Side-chain replacements in a minibinder against a RimI-like enzyme

A leucine, lying beside a histidine on one strand, marked the binding site on the target, the ribosomal protein S18 acetylase RimI-like enzyme. No experimental measurements were used: all structures and binding effects were computational predictions.

Target sequence: MRDPVWLMGSVWREGARDTMREMEDDDNARHAPESAAVRGDILIEAARPGDVADIEALVREAYEPYIARIGRPPGPLGEDYAVVVGDGRATVARRNGRIVGLLITALHADHVLIENVAVATSERGTGLGSALLAIADDRARAARVPEVRLYTQEKMTENLAFYPRRGFVETGRRTQDGFARVFFAKRV

Starting 65-residue binder: MTESDRRILEQLKSYAERKGSKSARNLYEYLKASDPGEFKERLRVARYFNMMLEELFRRLMEAAE

The two are predicted to dock like this:
């Protein structure tokens, strides 16, 4: 009986996989990462209850700029992260003890839903976002479900470009809960 | 599907309804959709997805005895 690799803590290093090319064109030009000697490895692991405040801070950093664009807080800003962590749905990436990445997944009958993926501004262009998405793929394979799904708000146009480059295809658009959502799926 | 598998499903469904738990409802649907002979593996995977529900899974496993 094999243990799923996504349950074990892991060390991820920049450029250790074919992820060094994950860059947003404009965002990467604005960040000069510290030298490799200063940054340390990233530890990816299940979130703990003590992480909730830091998760909330990362989510605020990632989503607060979209409030004006959408005209209301995006769904992640209203989420109860104590419940998410308590359900075992949250995975965090740490660098030097700081939470710099978040992945929230939910297992469904025939897919894994990515409920949230967020990367600190300091980690843009490092490939961490793609590494977190790859974990969702691994989870779908371990669960023997055929696909990974997500949705994003239509006005989060950066996401609409990001996900197709990572193998997602748009499957539909609809208004739900007052949000104009774009739905994506990726076969795994 | 064994009688213990059915008990696990019924307890999980009841729990999801009593608590209004979306996570427990998703687990119920995932386990219910298992092919013949697949239930035990799906239960093992579901446990890894939902660490906070470990006490619930312990009780479900006891009810399956």
């Amino acid at each position: 009986m094999r243990d799923p690799v996504w349950l074990m803590g892991s060390v991820w290093r920049e450029g250790a996989r074919d992820t060094m090319r994950e860059m947003e064109d404009d965002d990467n030009a604005r960040h000069a990462p510290e030298s490799a000697a200063v940054r340390g490895d990233i530890l990816i692991e299940a979130a703990r209850p003590g992480d909730v405040a830091d998760i909330e801070a990362l989510v605020r950093e990632a989503y607060e700029p979209y409030i004006a664009r959408i005209g209301r807080p995006p769904g992640p800003l209203g989420e109860d992260y104590a419940v998410v962590v308590g359900d075992g749905r949250a995975t965090v990436a740490r660098r030097n003890g700081r939470i710099v990445g978040l992945l929230i997944t939910a297992l469904h009958a025939d897919h894994v839903l990515i409920e949230n993926v967020a990367v600190a501004t300091s980690e843009r262009g490092t490939g961490l976002g793609s590494a977190l998405l790859a974990i969702a793929d691994d989870r779908a394979r371990a669960a023997r479900v055929p696909e990974v799904r997500l949705y994003t708000q239509e006005k989060m146009t950066e996401n609409l470009a990001f996900y197709p480059r990572r193998g997602f295809v748009e499957t539909g658009r609809r208004t739900q809960d007052g949000f104009a959502r774009v739905f994506f799926a990726k076969r795994v | 599907m064994t009688e213990s598998d059915r008990r696990i499903l019924e307890q999980l469904k009841s729990y999801a309804e009593r608590k209004g738990s979306k996570s427990a409802r998703n687990l119920y649907e995932y386990l219910k959709a298992s092919d013949p002979g697949e239930f035990k593996e799906r239960l093992r995977v579901a446990r890894y997805f939902n660490m906070m529900l470990e006490e619930l899974f312990r009780r479900l496993m006891e009810a399956a005895e």

In the starting model, binder Tyr30, on helix 2, lay against that pair, target Leu107 and His108, while binder helix 3 met target Trp6, Arg139, Ala142 and Ala143. Each step made replacements in the incumbent, the best binder up to that point.

Step 1. The complex between the target and the p.Tyr30Asp/p.Phe49Leu/p.Asn50Glu variant was predicted to be far weaker than the incumbent's. No reliable pose emerged. Binder Tyr30 had also covered target Ala109, Ala143 and Val145, and Phe49 had rested on target Trp6, Leu107 and Arg139. Losing both rings, and bringing a carboxylate to a largely nonpolar surface, probably cost packing.

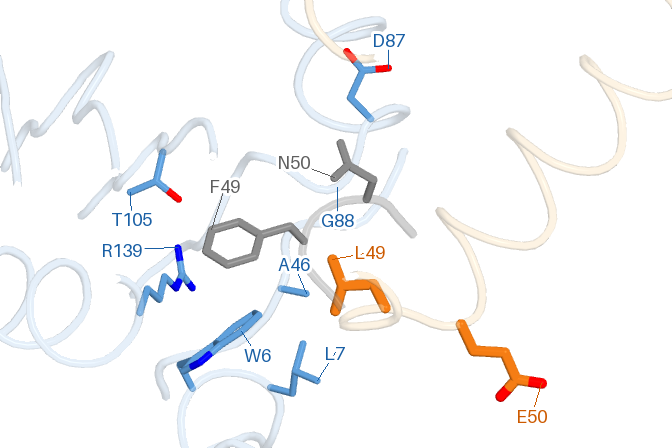
Replacements p.Phe49Leu/p.Asn50Glu are overlaid on the earlier pose near target Trp6, Asp87 and Arg139, with old side chains gray, new ones orange and target residues blue. The close-ups each come from a single predicted structure, whose polar contacts are dashed; the text goes by what most predictions agree on, which may be fewer bonds.

Step 2. For p.Ala33Ile/p.Met51His/p.Met52Tyr versus the incumbent, predicted binding was about equivalent. Binder positions 33 and 51 went from marginal contact to none that persisted. Loop residue Met52 had engaged target Gly86 and Asp87, whereas Tyr52 hydrogen-bonded to the backbone of target Ala47, perhaps an even exchange. The incumbent was retained.

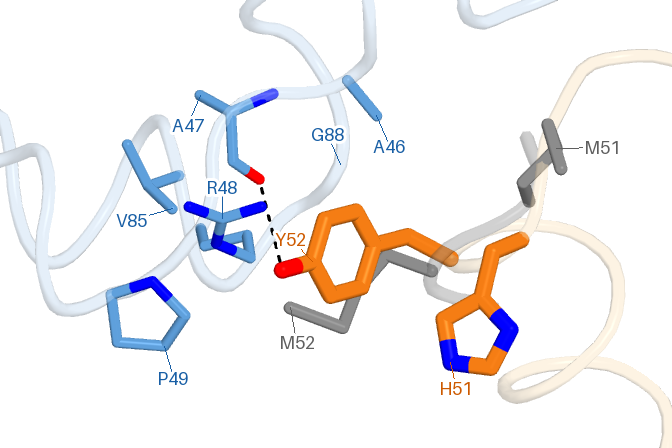
Replacements p.Met52Tyr/p.Met51His are shown near target Ala46, Ala47 and Gly88, with the old binder overlaid on the new pose.

Step 3. The modeled complex suggested that p.Phe39Val greatly tightened binding, and this variant became the incumbent. Neither side chain at this helix 3 position held steady contact with the target, so the effect was presumably indirect, perhaps through helix packing. The pose shifted: binder Ser21 and the Lys22 backbone gained hydrogen bonds to target Asp87, and Phe49 now lay on target Thr105, Ala106, Leu107, Val112 and Arg139.

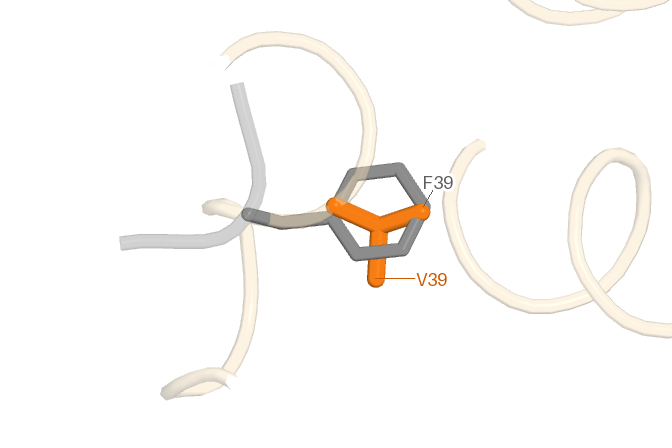
Replacement p.Phe39Val is shown with the old binder overlaid on the new pose and no target residue close enough to draw.

Step 4. Were the binder to take on p.Ser21Ala/p.Lys22Ile/p.Arg42Ala, the predicted result would be a large loss of binding. The variant could not be placed confidently. Binder Ser21 had hydrogen-bonded to target Asp87, Lys22 had formed a salt bridge with target Glu115, and Arg42 had bonded to the backbone of target Ala109. The nonpolar substitutes could supply none of these side-chain interactions, a plausible joint cause.

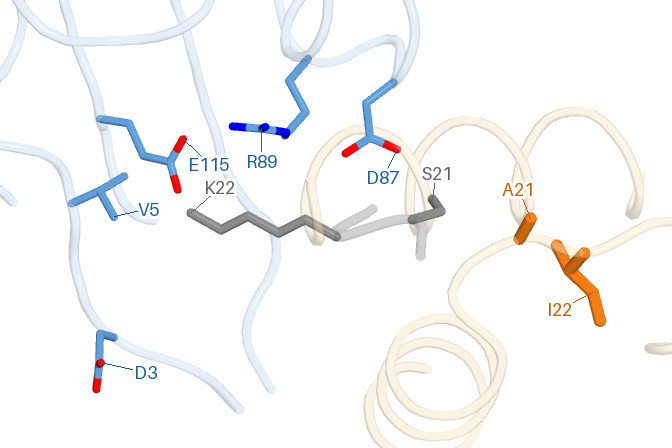
Replacements p.Lys22Ile/p.Ser21Ala are overlaid on the earlier pose near target Asp87, Arg89 and Glu115.

Step 5. Variant p.Glu41Asn/p.Arg42Glu/p.Phe49Tyr gave a large predicted affinity loss. Its pose was uncertain. Binder Glu41 had paired with target Arg144, a salt bridge that asparagine could not form, and Glu42 could not donate a hydrogen bond to the target Ala109 backbone. Tyr49 added a hydroxyl where phenylalanine had packed on target Leu107 and Val112, but its contribution was not isolated.

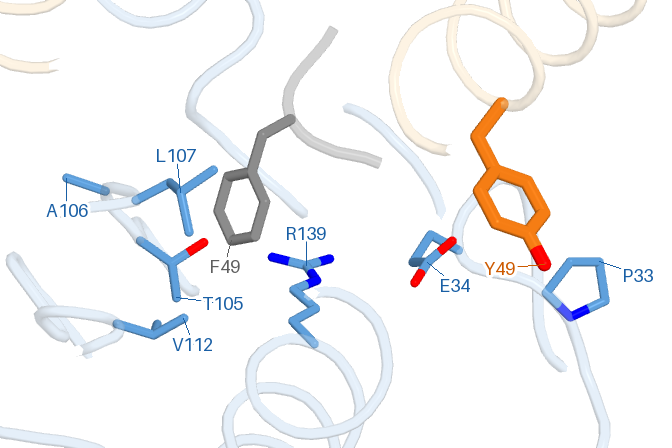
Replacement p.Phe49Tyr is overlaid on the earlier pose near target Thr105, Leu107, Val112 and Arg139.

Step 6. The binder with p.Ser23Lys/p.Tyr48Leu/p.Phe49Ile was predicted to underperform the incumbent by a wide margin. No dependable binding mode was found. Binder Ser23 had hydrogen-bonded to target Asp87, and Tyr48 to target Thr91 and Arg139. Losing these hydroxyls, together with the broad ring at position 49, may have loosened both helices.

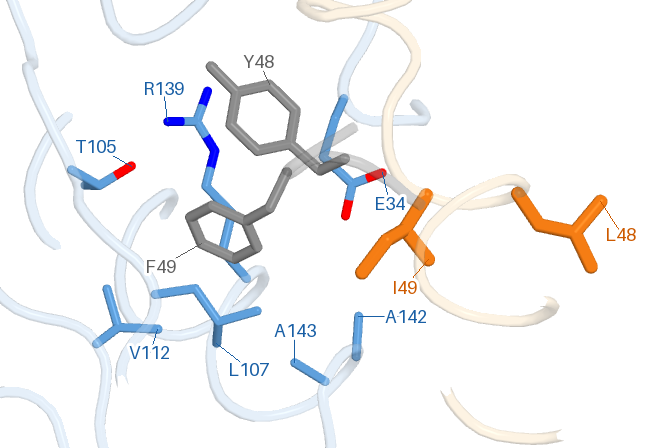
Replacements p.Phe49Ile/p.Tyr48Leu are overlaid on the earlier pose near target Leu107, Val112 and Arg139.

Step 7. The complex with the p.Ser21Glu/p.Ser23Ala/p.Arg42His variant was computed to be much weaker than the incumbent's. Its geometry was unresolved. Both binder serines had hydrogen-bonded to target Asp87; alanine lacked the hydroxyl, and glutamate could have repelled the aspartate. His42 may also have been too short to reach the target Ala109 backbone.

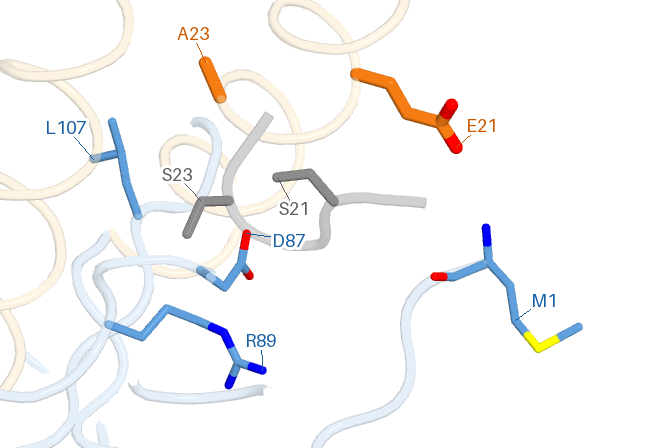
Replacements p.Ser23Ala/p.Ser21Glu are overlaid on the earlier pose near target Asp87, Arg89 and Leu107.

Step 8. For p.Tyr48Phe/p.Phe49Tyr/p.Leu53Asn versus the incumbent, predicted binding was far stronger, and all were carried forward. The binder adopted a different pose. Phe48 gave up the tyrosine's hydrogen bonds, while Tyr49 left the strand patch to pack on target Arg139 and Ala142. In the following loop, Asn53 bonded to the backbones of target Gly86 and Asp87, where leucine had made no lasting contact, and Met51 now lay on target Leu107 and Arg139. The polar amide plausibly helped anchor this loop, although no replacement could be credited alone.

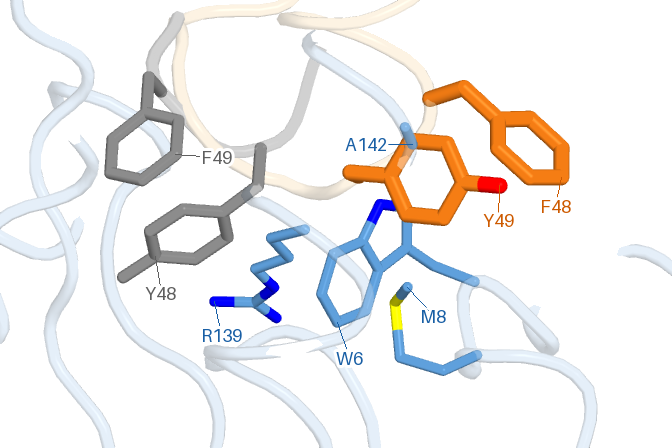
Replacements p.Phe49Tyr/p.Tyr48Phe are shown near target Trp6, Arg139 and Ala142, with the old binder overlaid on the new pose.

Step 9. Modeling suggested that p.Ser23Ala/p.Asn50Arg/p.Met51Phe left binding about unchanged. Binder Ala23 lost the hydrogen bond to target Asp87. In a shifted pose, Arg50 traded bonds to target Ala90 and Thr91 for a salt bridge with target Glu34, but approached the like charge of target Arg139. Phe51 covered more of the strand patch than methionine but lost its backbone bond to target Gly88. Gains and losses apparently balanced, and the incumbent stood.

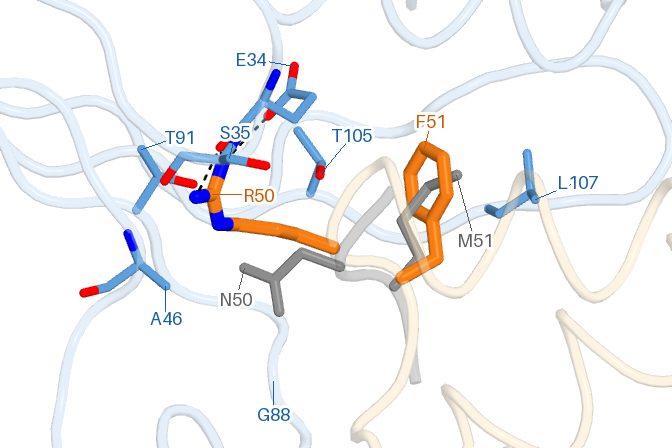
Replacements p.Asn50Arg/p.Met51Phe are shown near target Glu34, Ala46, Thr91 and Leu107.

Step 10. Were the binder to take on p.Leu27Ile/p.Ser34Ala/p.Arg59Glu, the expected result would be improved binding, so this variant became the incumbent. Binder position 27 only grazed target Leu107 before and after, and positions 34 and 59 made no steady contact. Binder Ser23 switched from hydrogen bonding to packing on target Asp87, and Asn26 lost a hydrogen bond to target His108. These contacts did not explain the gain.

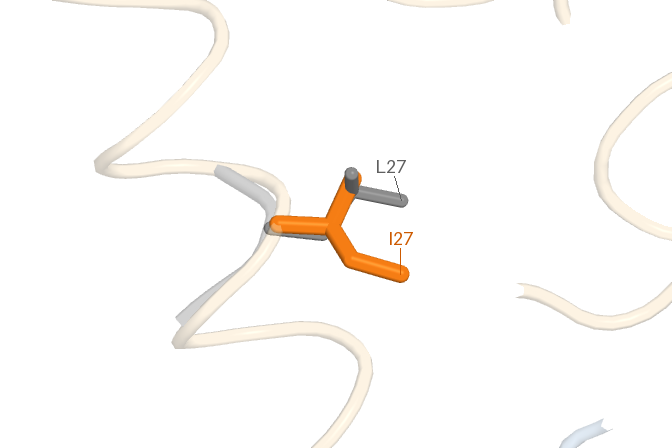
Replacement p.Leu27Ile is shown with the old binder overlaid on the new pose and no target residue near enough to draw.

Step 11. Variant p.Tyr49Phe gave approximate parity in predicted affinity and was not adopted. Binder Phe49 lost the tyrosine's packing on target Glu34 but kept that on Arg139 and Ala142, along with its backbone hydrogen bond to Arg139. The hydroxyl therefore appeared dispensable in this pose.

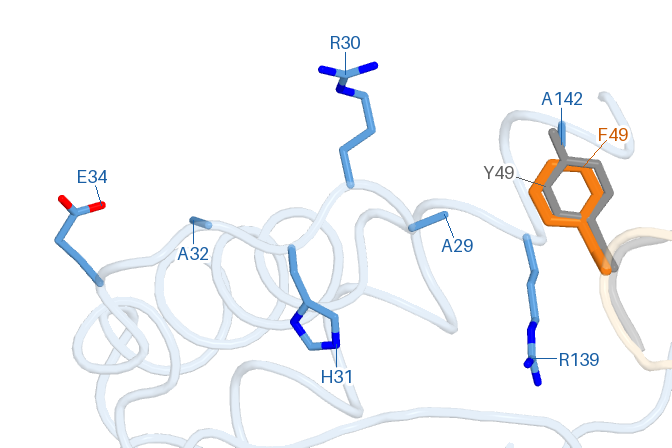
Replacement p.Tyr49Phe is shown near target Glu34, Arg139 and Ala142.

Step 12. The binder with p.Glu29Gln/p.Phe48His/p.Met51Ile was predicted to fall far short of the incumbent. Binder position 29 remained peripheral. His48 packed on target Glu34 but lost the backbone bond to it and the packing on target Pro33. Ile51 kept target Leu107 but no longer reached Arg139, possibly because it was shorter and branched near the backbone. Binder Tyr30 also slipped off target Ala109.

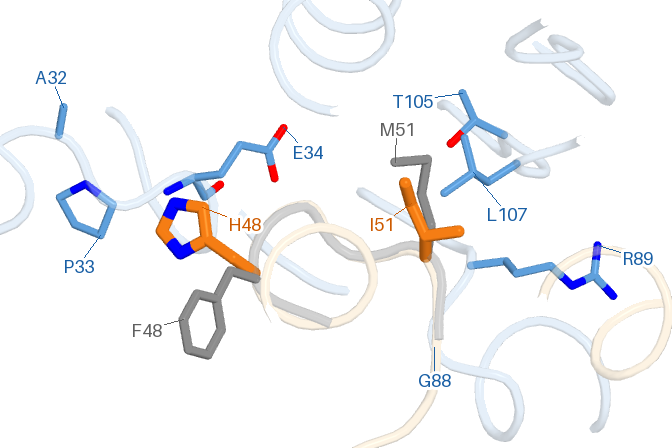
Replacements p.Met51Ile/p.Phe48His are shown near target Pro33, Glu34, Gly88 and Leu107.

Step 13. The complex with the p.Tyr30Leu/p.Met51Leu/p.Asn53Ser variant was modeled as much weaker than the incumbent's. In a shifted pose, binder Leu30 lost the tyrosine's contact with target His108 and its packing and hydrogen bond at Ala143. Ser53 lacked the asparagine's bonds to target Gly86 and Asp87. Leu51 packed broadly on the strand patch, and binder Glu38 gained a salt bridge with target Arg144, but these apparently did not compensate.

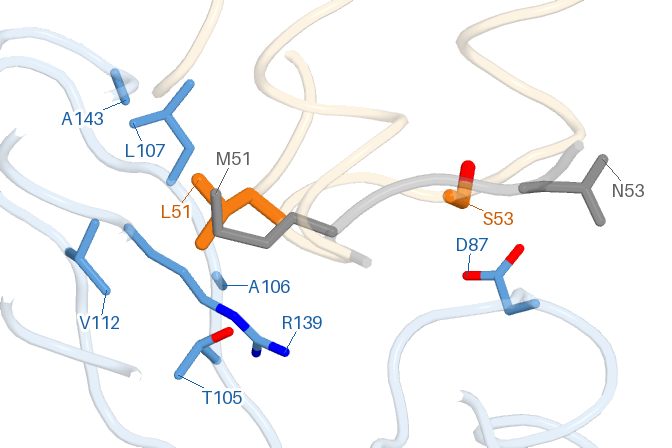
Replacements p.Met51Leu/p.Asn53Ser are shown near target Asp87, Leu107, Val112 and Arg139.

Step 14. For p.Arg18Gly/p.Ser23Leu/p.Phe48Ala versus the incumbent, predicted binding was roughly equivalent, and the incumbent remained. Binder position 18 had no steady target contact, and Leu23 extended the serine's packing from target Asp87 to Arg89. Ala48 preserved both the packing on target Pro33 and the backbone bond with Glu34, suggesting that a ring was unnecessary there.

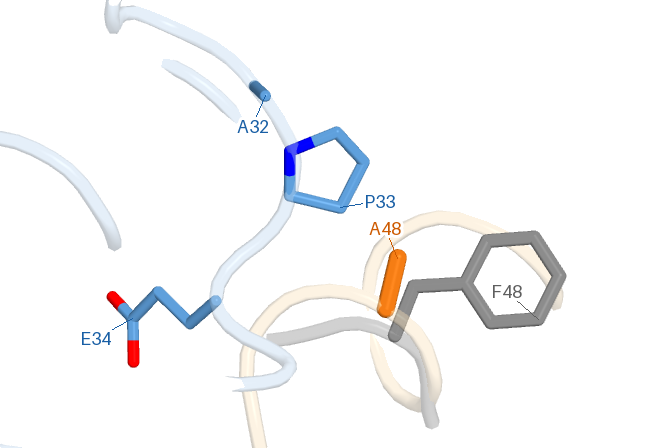
Replacement p.Phe48Ala is shown near target Ala32, Pro33 and Glu34.

Step 15. The models suggested that p.Asn26Ser/p.Tyr30Leu/p.Val45Trp greatly loosened binding. No credible pose was obtained. Binder Asn26 and Tyr30 had both packed on target His108, and their substitutes were smaller. Val45 had fitted against target Ala142 and Ala143, where tryptophan may have been too bulky.

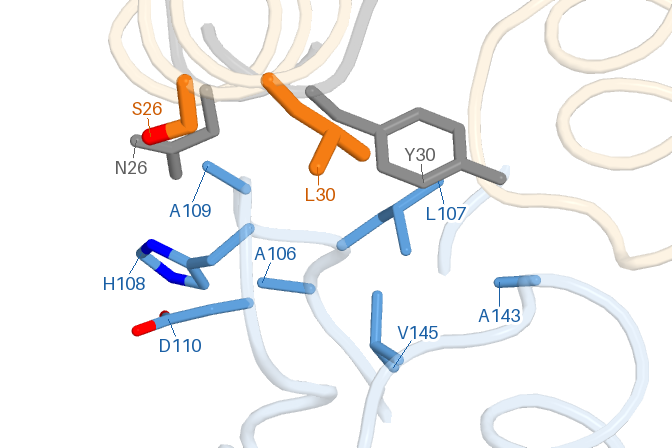
Replacements p.Tyr30Leu/p.Asn26Ser are overlaid on the earlier pose near target Leu107, His108, Ala143 and Val145.

Step 16. Were the binder to take on p.Tyr30Gln/p.Val45Ile/p.Met52Leu, the computed result would be a large loss of binding. Binder Gln30 kept the hydrogen bond to the target Ala143 backbone but packed only on Leu107, suggesting that this bond could not substitute for the ring. Ile45 lost target Ala143, and position 52 stayed marginal. Binder Met51 and Asn53 also lost backbone bonds to target Gly88 and Asp87, respectively.

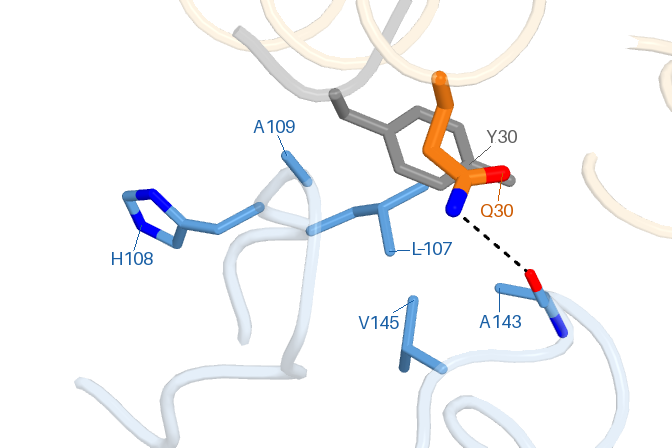
Replacement p.Tyr30Gln is shown near target Leu107, His108, Ala109, Ala143 and Val145.

The best design overall came from step 10 and carried p.Leu27Ile/p.Ser34Ala/p.Phe39Val/p.Tyr48Phe/p.Phe49Tyr/p.Leu53Asn/p.Arg59Glu. Its interface was modeled with confidence, and its predicted binding far exceeded that of the starting binder.

Final sequence: MTESDRRILEQLKSYAERKGSKSARNIYEYLKAADPGEVKERLRVARFYNMMNEELFRELMEAAE

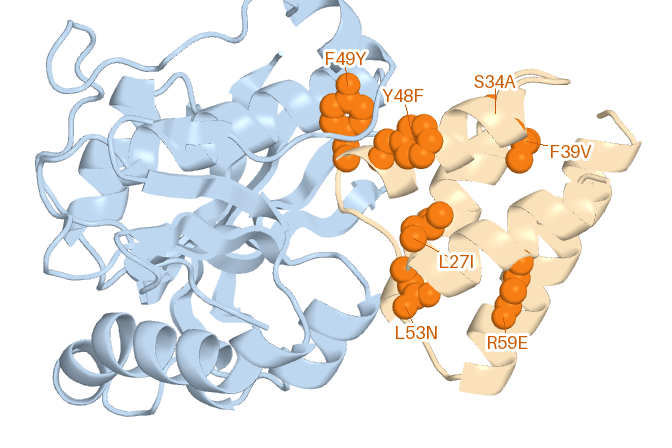
The whole final complex is shown with the target pale blue, the binder pale orange and side chains differing from the start as orange spheres.

The predictions favored tyrosine at binder position 30, spanning target Leu107, His108, Ala109, Ala143 and Val145. They also favored compact Val45 against target Ala142 and Ala143, either aromatic ring tested at 49 against target Arg139, methionine or possibly phenylalanine at 51 over target Leu107, and Asn53 along the target Gly86 and Asp87 backbone. Away from the interface, valine was preferred to phenylalanine at 39. Binder positions 23 and 48 tolerated some variation in the final binding mode. The predictions disfavored variants that removed the Tyr30 ring, enlarged Val45, shortened Asn53 or, in the earlier pose, replaced Arg42, although each of these changes was tested only alongside others.